The target is UPF0235 protein DCMF_09315 from Peptococcaceae.

Target sequence: MIDLVDKGNRIAFKVKVQPRASKSEIAGIIGDAVKLRITSPPVDGAANEAVIRFFADLFRKPAKDIAIISGLLSRNKIVEISGLSLSEAKKAFQIE

Starting nanobody, numbered sequentially along the chain: EVQLVESGGGLVQAGGSLRLSCVASGIISSDSTLAWYRQPPGNERDWVATIIVGGTFYADSVKGRFTVSRDNAKNTLYLQMNSLEPEDTATYYCWDENNRIWGQGTLVTVSS

Folding the sequences together gives this model.
């Protein structure tokens, strides 16, 4: 079951990142995390930028509203999104 | 200038428990992101757990066995480790995401 931390006007969650994929996409929920495939190489800066851009596009938000608040050098990242409700997150991740 | 000092490591038998502490020399904001990482012998440093305002997150390998917590009054981050296994053997490091600083590490050895 995914762990969504609702901080009111911000939602934080775990993302497991798979770089060098053929396309960028959410590959589902695996355990407590969003599995995210990205096309970028596994270089930390490129992977982090691709994660931010993906969620900015998905939720139609500026990049400044998307933060990787933990795990900048890890496949397991904690992403926080400003201005996102719990219900919006659940709908996007297809968990109701 | 914040410094982090881990303690509580040692030798423990498989199935046992340890509690690690990380004491900060300066004031850590209550909204800081703090984490534990570990480096098994001969391997890269791996993420273990993160605590943020309102929540905690764990690596799959430790979820259900490890608990991260903090005591803001004592400027201390904790890692309670239960049901320890030999693969948990590593040097454990405290990480302050806001100040981008590591502690010096505390060694945990789990014997079979």
């Amino acid at each position: 079951m995914i762990d969504l931390v609702d901080k009111g006007n911000r939602i934080a969650f775990k993302v497991k990142v798979q770089p060098r994929a053929s396309k960028s996409e959410i590959a589902g929920i695996i355990g407590d995390a969003v599995k995210l495939r990205i096309t970028s190489p596994p270089v930390d800066g490129a992977a982090n930028e691709a994660v931010i851009r993906f969620f900015a596009d998905l939720f139609r938000k500026p990049a400044k509203d998307i933060a990787i608040i933990s795990g900048l050098l890890s496949r397991n990242k904690i992403v926080e999104i400003s201005g996102l409700s719990l219900s919006e997150a659940k709908k996007a991740f297809q968990i109701e | 200038e914040v410094q982090l000092v881990e303690s509580g490591g040692g030798l423990v038998q498989a199935g046992g428990s340890l509690r690690l502490s990380c004491v900060a020399s300066g004031i850590i904001s209550s909204d800081s992101t703090l984490a534990w990482y570990r480096q098994p012998p001969g391997n890269e440093r791996d993420w273990v757990a993160t605590i943020i305002v309102g929540g905690t997150f764990y690596a799959d390998s430790v979820k259900g066995r490890f608990t991260v917590s903090r005591d803001n009054a004592k400027n201390t981050l904790y890692l309670q480790m239960n049901s320890l296994e030999p693969e948990d053997t590593a040097t454990y490091y405290c990480w302050d995401e806001n100040n981008r600083i590591w502690g010096q590490g505390t060694l945990v050895t789990v014997s079979s």

All structures and outcomes here are computed predictions, not laboratory measurements.

The first mutant, T33L+Y58N, has greatly reduced predicted target engagement relative to the starting design, which remains the incumbent. Beforehand, T33 in the binder's CDR1 only grazes target I69 and S70, and Y58 in CDR2 makes a backbone hydrogen bond to target K14. The mutant cannot be placed reliably on the target, and neither replacement can be singled out as the cause.

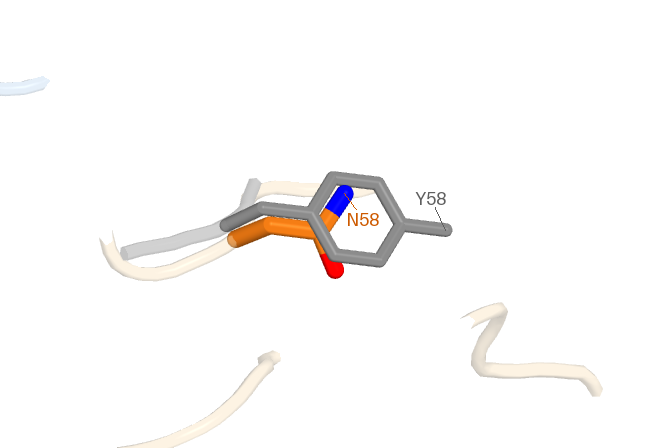
Y58N is shown with the old side chain gray and the new one orange; target residues, blue in these close-ups, are too distant to appear here. These views use one predicted model apiece and draw its polar contacts as dashes; some don't hold up in repeat predictions, and the text doesn't count them.

As a variant of the incumbent, F57M is predicted to be a much weaker binder. F57 in CDR2 nestles against target V5, A12, F13 and I78, whereas methionine gives no dependable binding arrangement. Both side chains are nonpolar, so this hydrophobic patch probably also needs the flat, rigid shape of the ring.

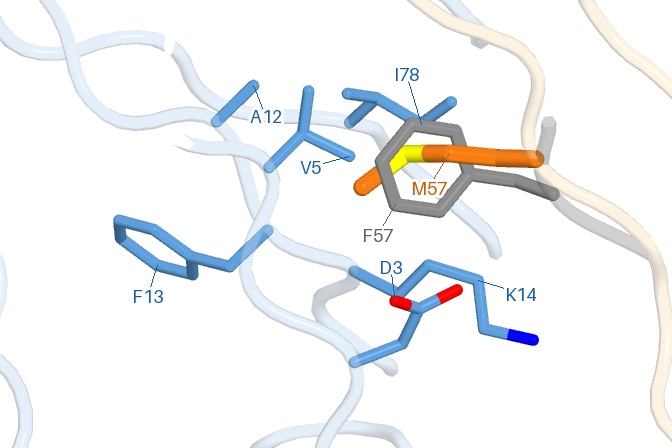
F57M is shown with target D3, V5, A12, F13, K14 and I78.

With T33V in place, the binder is predicted to outbind the incumbent, and V33 is carried forward. Threonine only brushes target I69 and S70, while valine rests against I69, although binder E97 loses its own contact there. Exchanging a hydroxyl for a methyl keeps the size and branching, and plausibly gives the target's isoleucine a better nonpolar partner.

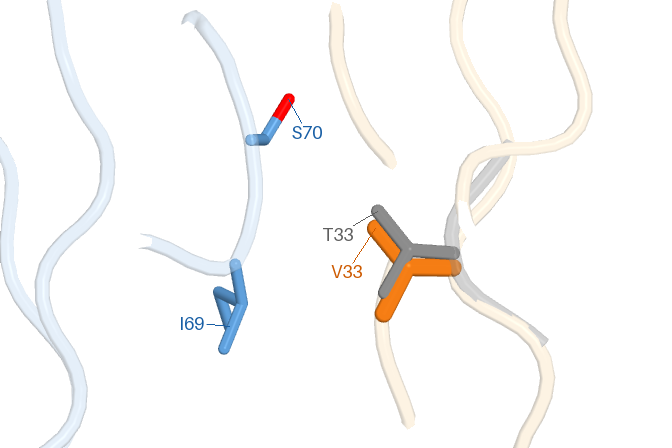
T33V is shown beside target I69 and S70.

What V53A+G54R produces is much weaker predicted binding. In CDR2, V53 lightly touches target V5 and K7, and alanine keeps no lasting contact. G54 skims target V5, and the far larger arginine merely skims V5 and D6. Binder K63 also loses its salt bridge to target D3. Replacing glycine may strain the loop, but that cannot be separated from shortening V53.

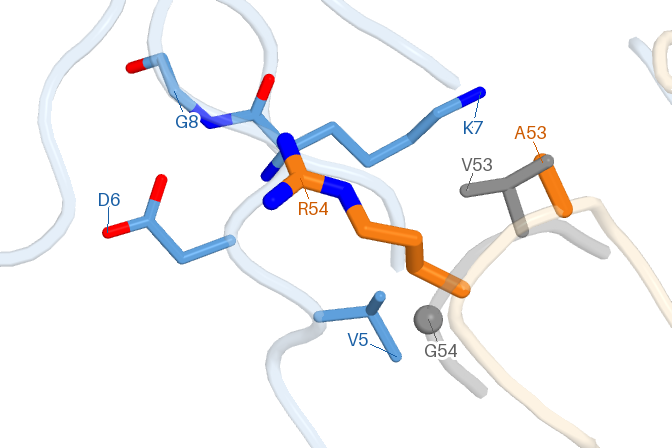
V53A+G54R is shown with target V5, D6, K7 and G8.

The modelled affinity of A59W+E97D trails the incumbent's by a wide margin. In the incumbent, E97 of CDR3 lies against target S70 and hydrogen bonds to it and to the G71 backbone. The shorter aspartate only grazes target I69. In CDR2, W59 trades alanine's faint contact with target K14 for packing against N76. Binder W47 gains contact with target S70 and G71, while binder I52 leaves I69. The new packing apparently does not repay the losses.

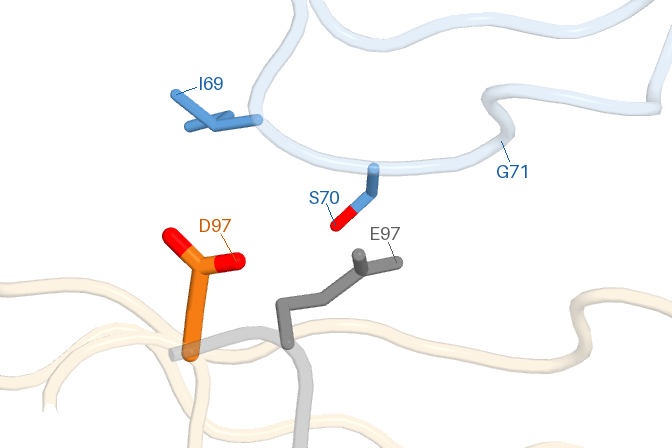
E97D is shown near target I69, S70 and G71.

F57Y greatly weakens predicted binding. Tyrosine retains the ring that sits against target V5, A12, F13 and I78, yet no trustworthy complex emerges. Its only addition is a hydroxyl, which suggests that the patch lacks either the room or a hydrogen bonding partner for that group.

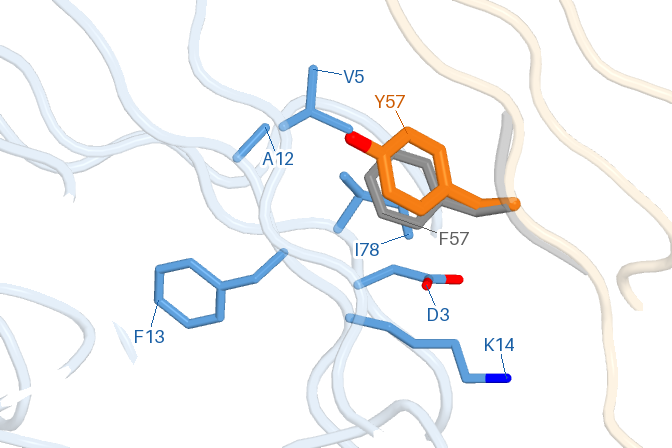
F57Y is overlaid on the earlier design's pose, with target D3, V5, A12, F13, K14 and I78.

For A59W+E97M, computed target engagement is sharply reduced relative to the incumbent. Binder W59 again meets target N76, and M97 lies against target I69 but lacks glutamate's hydrogen bonds to S70 and G71. Binder W47 gives up target K14 and gains S70 and G71, and binder I52 loses I69. Both W59 mutants rearrange similarly, hinting that its bulk shifts the binder, but both also replace E97.

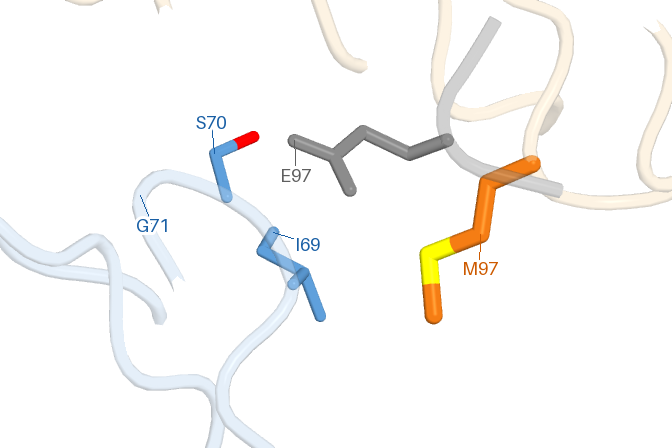
E97M is shown alongside target I69, S70 and G71.

The Y58L mutant is expected to be a weaker binder than the incumbent. Leucine keeps the backbone hydrogen bond to target K14, so the contacts do not explain the drop. The tyrosine side chain may help support the nanobody's own CDR2.

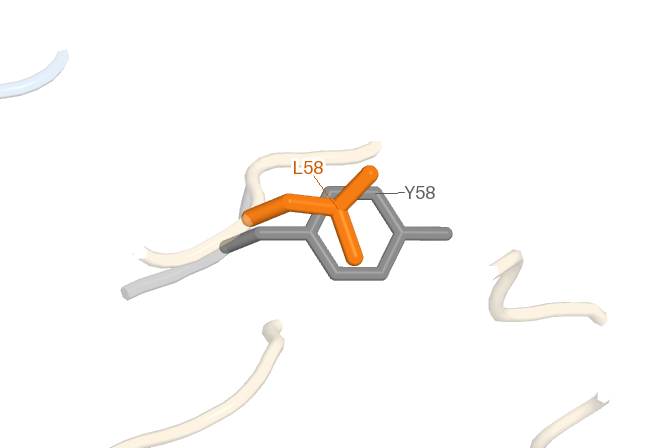
Y58L is shown with no target residue near enough to draw.

With G55V+E97N in place, the binder is predicted to underperform the incumbent badly. V55 in CDR2 presses against target D3 and V5, where glycine only brushes V5, while N97 loses the bonds to target S70 and G71 and just grazes I69. Binder D31 and Y37 gain hydrogen bonds to target K7 and G71, respectively, and binder W47 exchanges K14 for S70. Binder T50 and I52 lose their packing against target S70 and I69. This looks like a shifted interface, whose new contacts do not make up for the old.

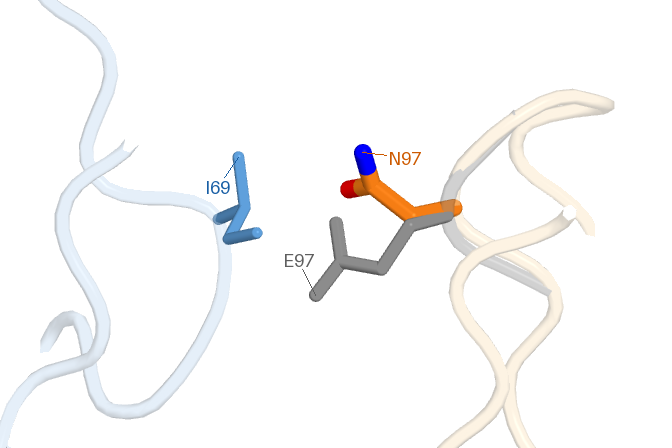
E97N is shown near target I69, with the old binder superimposed on the new pose.

G54R+E97D produces far weaker modelled binding. The incumbent's G54 lightly touches target V5 and its E97 bonds to target S70 and G71, but the mutant has no credible docked position to compare. Lost loop flexibility and a shorter acidic side chain are both possible causes.

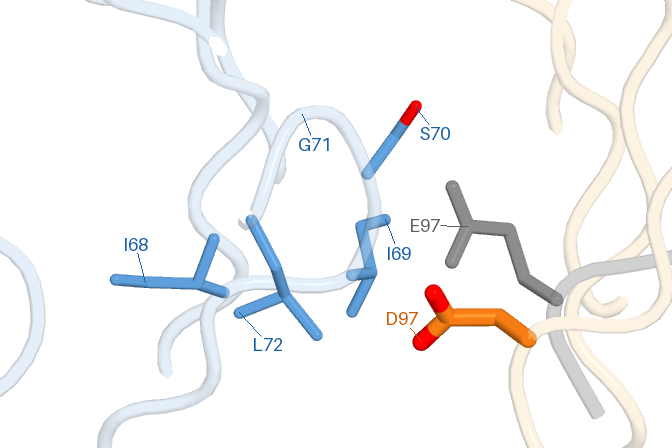
E97D is shown with the target stretch from I68 to L72.

The predicted affinity conferred by V33F falls far below the incumbent's. Phenylalanine contacts target I69 just as valine does, so the contacts alone offer no explanation. Since valine also beats threonine, the position seems to favor a side chain that is both nonpolar and compact.

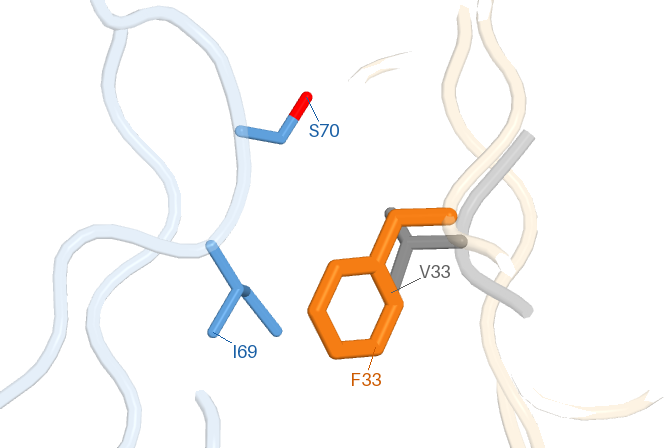
V33F is shown next to target I69 and S70.

T50I+V53Q strengthens predicted binding, and both replacements join V33 in the new incumbent. In CDR2, I50 gives up threonine's hydrogen bond to target S70 but stays against that residue and also reaches I78. Q53, like valine, only skims target V5 and K7. Framework D46 and W47 gain hydrogen bonds to target S74 and the N76 backbone, respectively, while binder E97 regains I69 and loses its bond to G71. The nonpolar contact with I78 is a plausible contributor, though this pair does not isolate it.

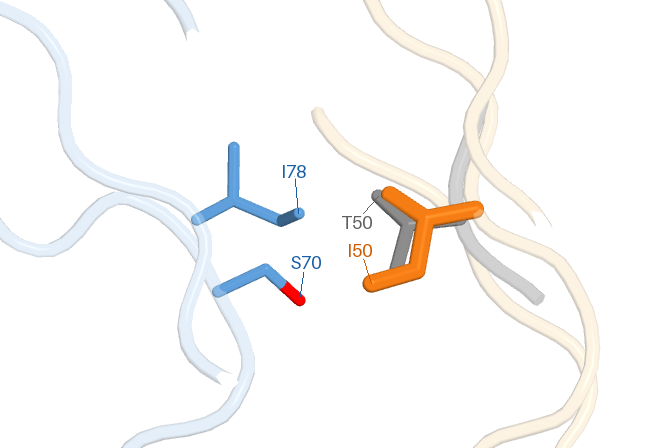
T50I is shown with target S70 and I78.

I52K leaves predicted target engagement greatly reduced relative to the new incumbent. I52 in CDR2 rests against target V5 and I69, and with lysine no reliable complex is found. Putting a charge between those hydrophobic side chains is probably costly, and nearby target K7 may add repulsion.

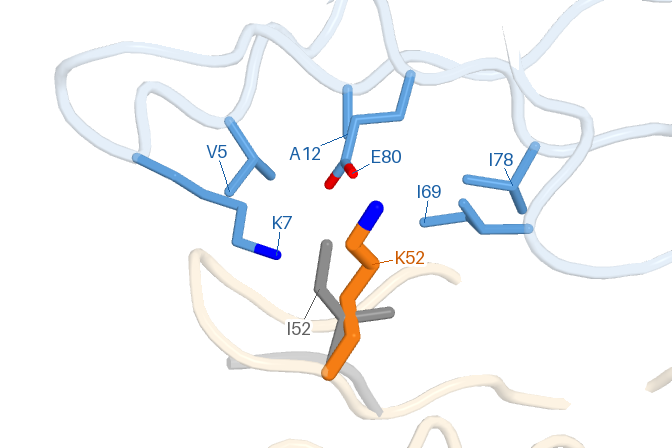
I52K is overlaid on the earlier design's pose, with target V5, K7, A12, I69, I78 and E80.

As a variant of the incumbent, F57S+E97D is computed to be a much weaker binder. Its position on the target is uncertain. Serine removes the ring that covers target V5, A12, F13 and I78, and aspartate shortens the side chain that touches target I69 and bonds to S70. The single replacements at binder position 57 suggest that losing the ring could be enough.

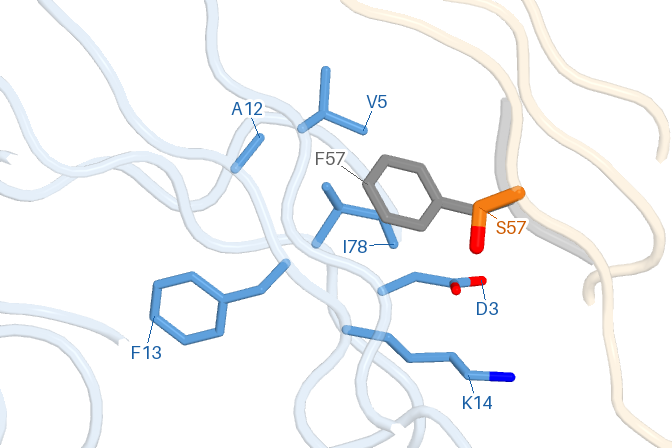
F57S is laid onto the earlier design's pose beside target D3, V5, A12, F13, K14 and I78.

With G54R+F57Y in place, the binder is expected to fall well short of the incumbent. G54 sits at the edge of target V5 and F57 on the adjoining hydrophobic patch, but the mutant finds no convincing placement. F57Y alone does the same in an earlier background, so little can be inferred about the arginine.

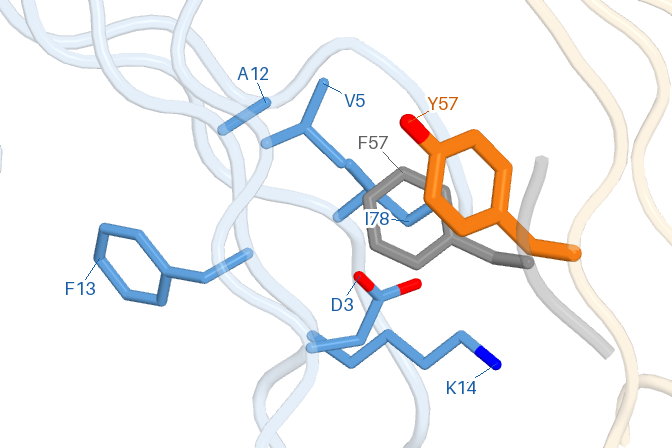
F57Y is shown among target D3, V5, A12, F13, K14 and I78.

What I50V produces is much weaker computed binding. Valine still contacts target S70 and I78, and binder F57 gains contact with K14. However, binder D60 loses its salt bridge to target K16, and binder E97 loses its packing and hydrogen bond with S70. Valine has neither isoleucine's reach nor threonine's hydroxyl, so it may seat the surrounding interface less well.

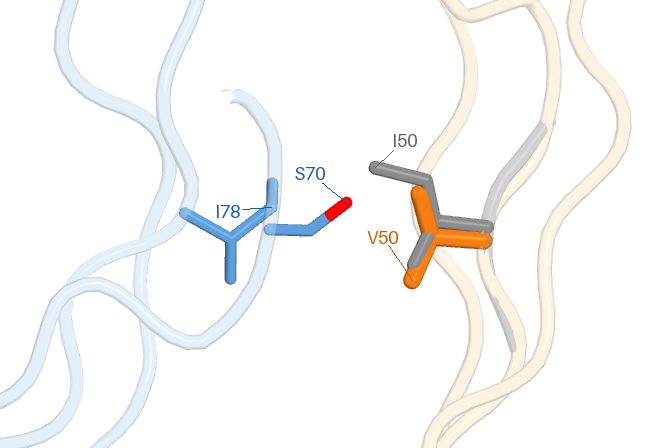
I50V is shown beside target S70 and I78.

The affinity predicted for G55A lags far behind the incumbent's. Glycine makes only a glancing contact with target V5, yet adding a methyl leaves no well-defined complex. Together with the earlier mutant containing G55V, this suggests that the CDR2 turn needs glycine's small size or backbone freedom.

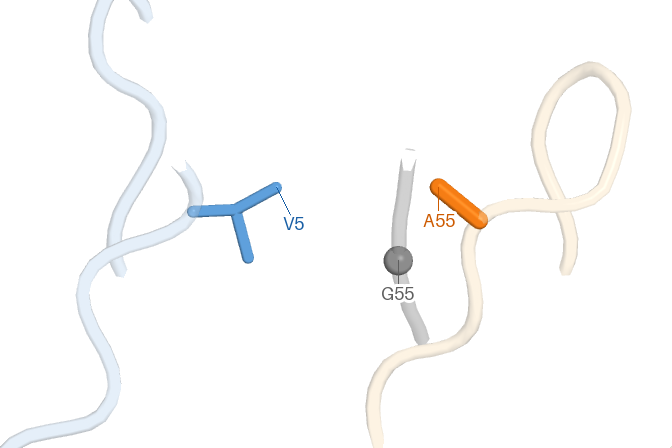
G55A is shown next to target V5.

V33H+Q53D greatly weakens modelled binding. Binder H33 keeps valine's contact with target I69 and adds a hydrogen bond to its backbone, while D53 grazes target K7 and no longer V5. Elsewhere, binder D60 loses its salt bridge to target K16, and binder E97 its hydrogen bond to S70. Histidine may be too bulky, as phenylalanine seems to be, but the aspartate could also contribute.

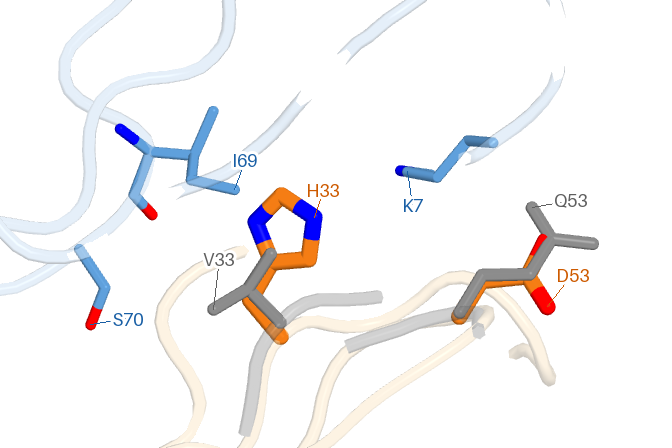
V33H+Q53D is shown with target K7, I69 and S70.

The best design overall carries T33V+T50I+V53Q, has a confidently modelled interface, and is predicted to bind far better than the starting nanobody: EVQLVESGGGLVQAGGSLRLSCVASGIISSDSVLAWYRQPPGNERDWVAIIIQGGTFYADSVKGRFTVSRDNAKNTLYLQMNSLEPEDTATYYCWDENNRIWGQGTLVTVSS

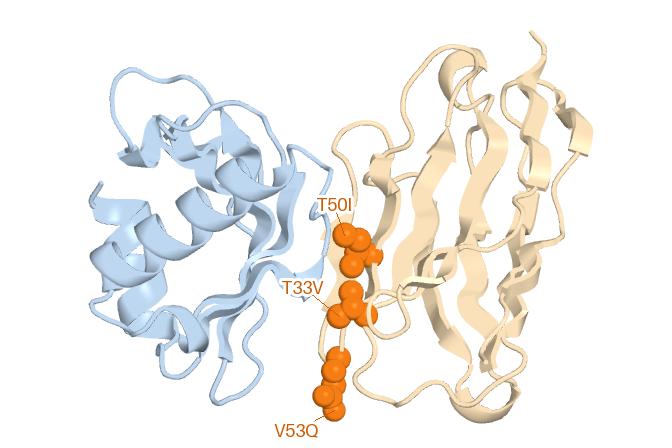
The whole final complex is shown with the target pale blue, the binder pale orange and the side chains that differ from the start as orange spheres.

For this target, the predictions favor a closely fitted nonpolar center. On the binder, that means phenylalanine at 57 against target V5, A12, F13 and I78, isoleucine at 50 against S70 and I78, isoleucine at 52 against V5 and I69, and a compact valine at 33 against I69. Framework W47 extends this surface over target K14, N76 and I78.

Around that center, they favor keeping the polar partners. Binder D60 forms salt bridges with target K14 and K16, despite lying near the like-charged D32, and binder K63 pairs with target D3 and D32. Hydrogen bonds join binder D46 to target S74, W47 to the N76 backbone, Y58 to K14 through the backbone, and E97 to S70. Glutamate looks preferable at 97, although it is only ever replaced alongside another residue, and glutamine is accommodated at the peripheral position 53.

The predictions argue against rings at binder position 33, valine at 50, lysine at 52, leucine at 58, and even conservative replacements of F57 or G55. Arginine at 54 and tryptophan at 59 also look risky, on the evidence of paired replacements only. Here an added contact tends not to help when the established packing and polar bonds are displaced along with it.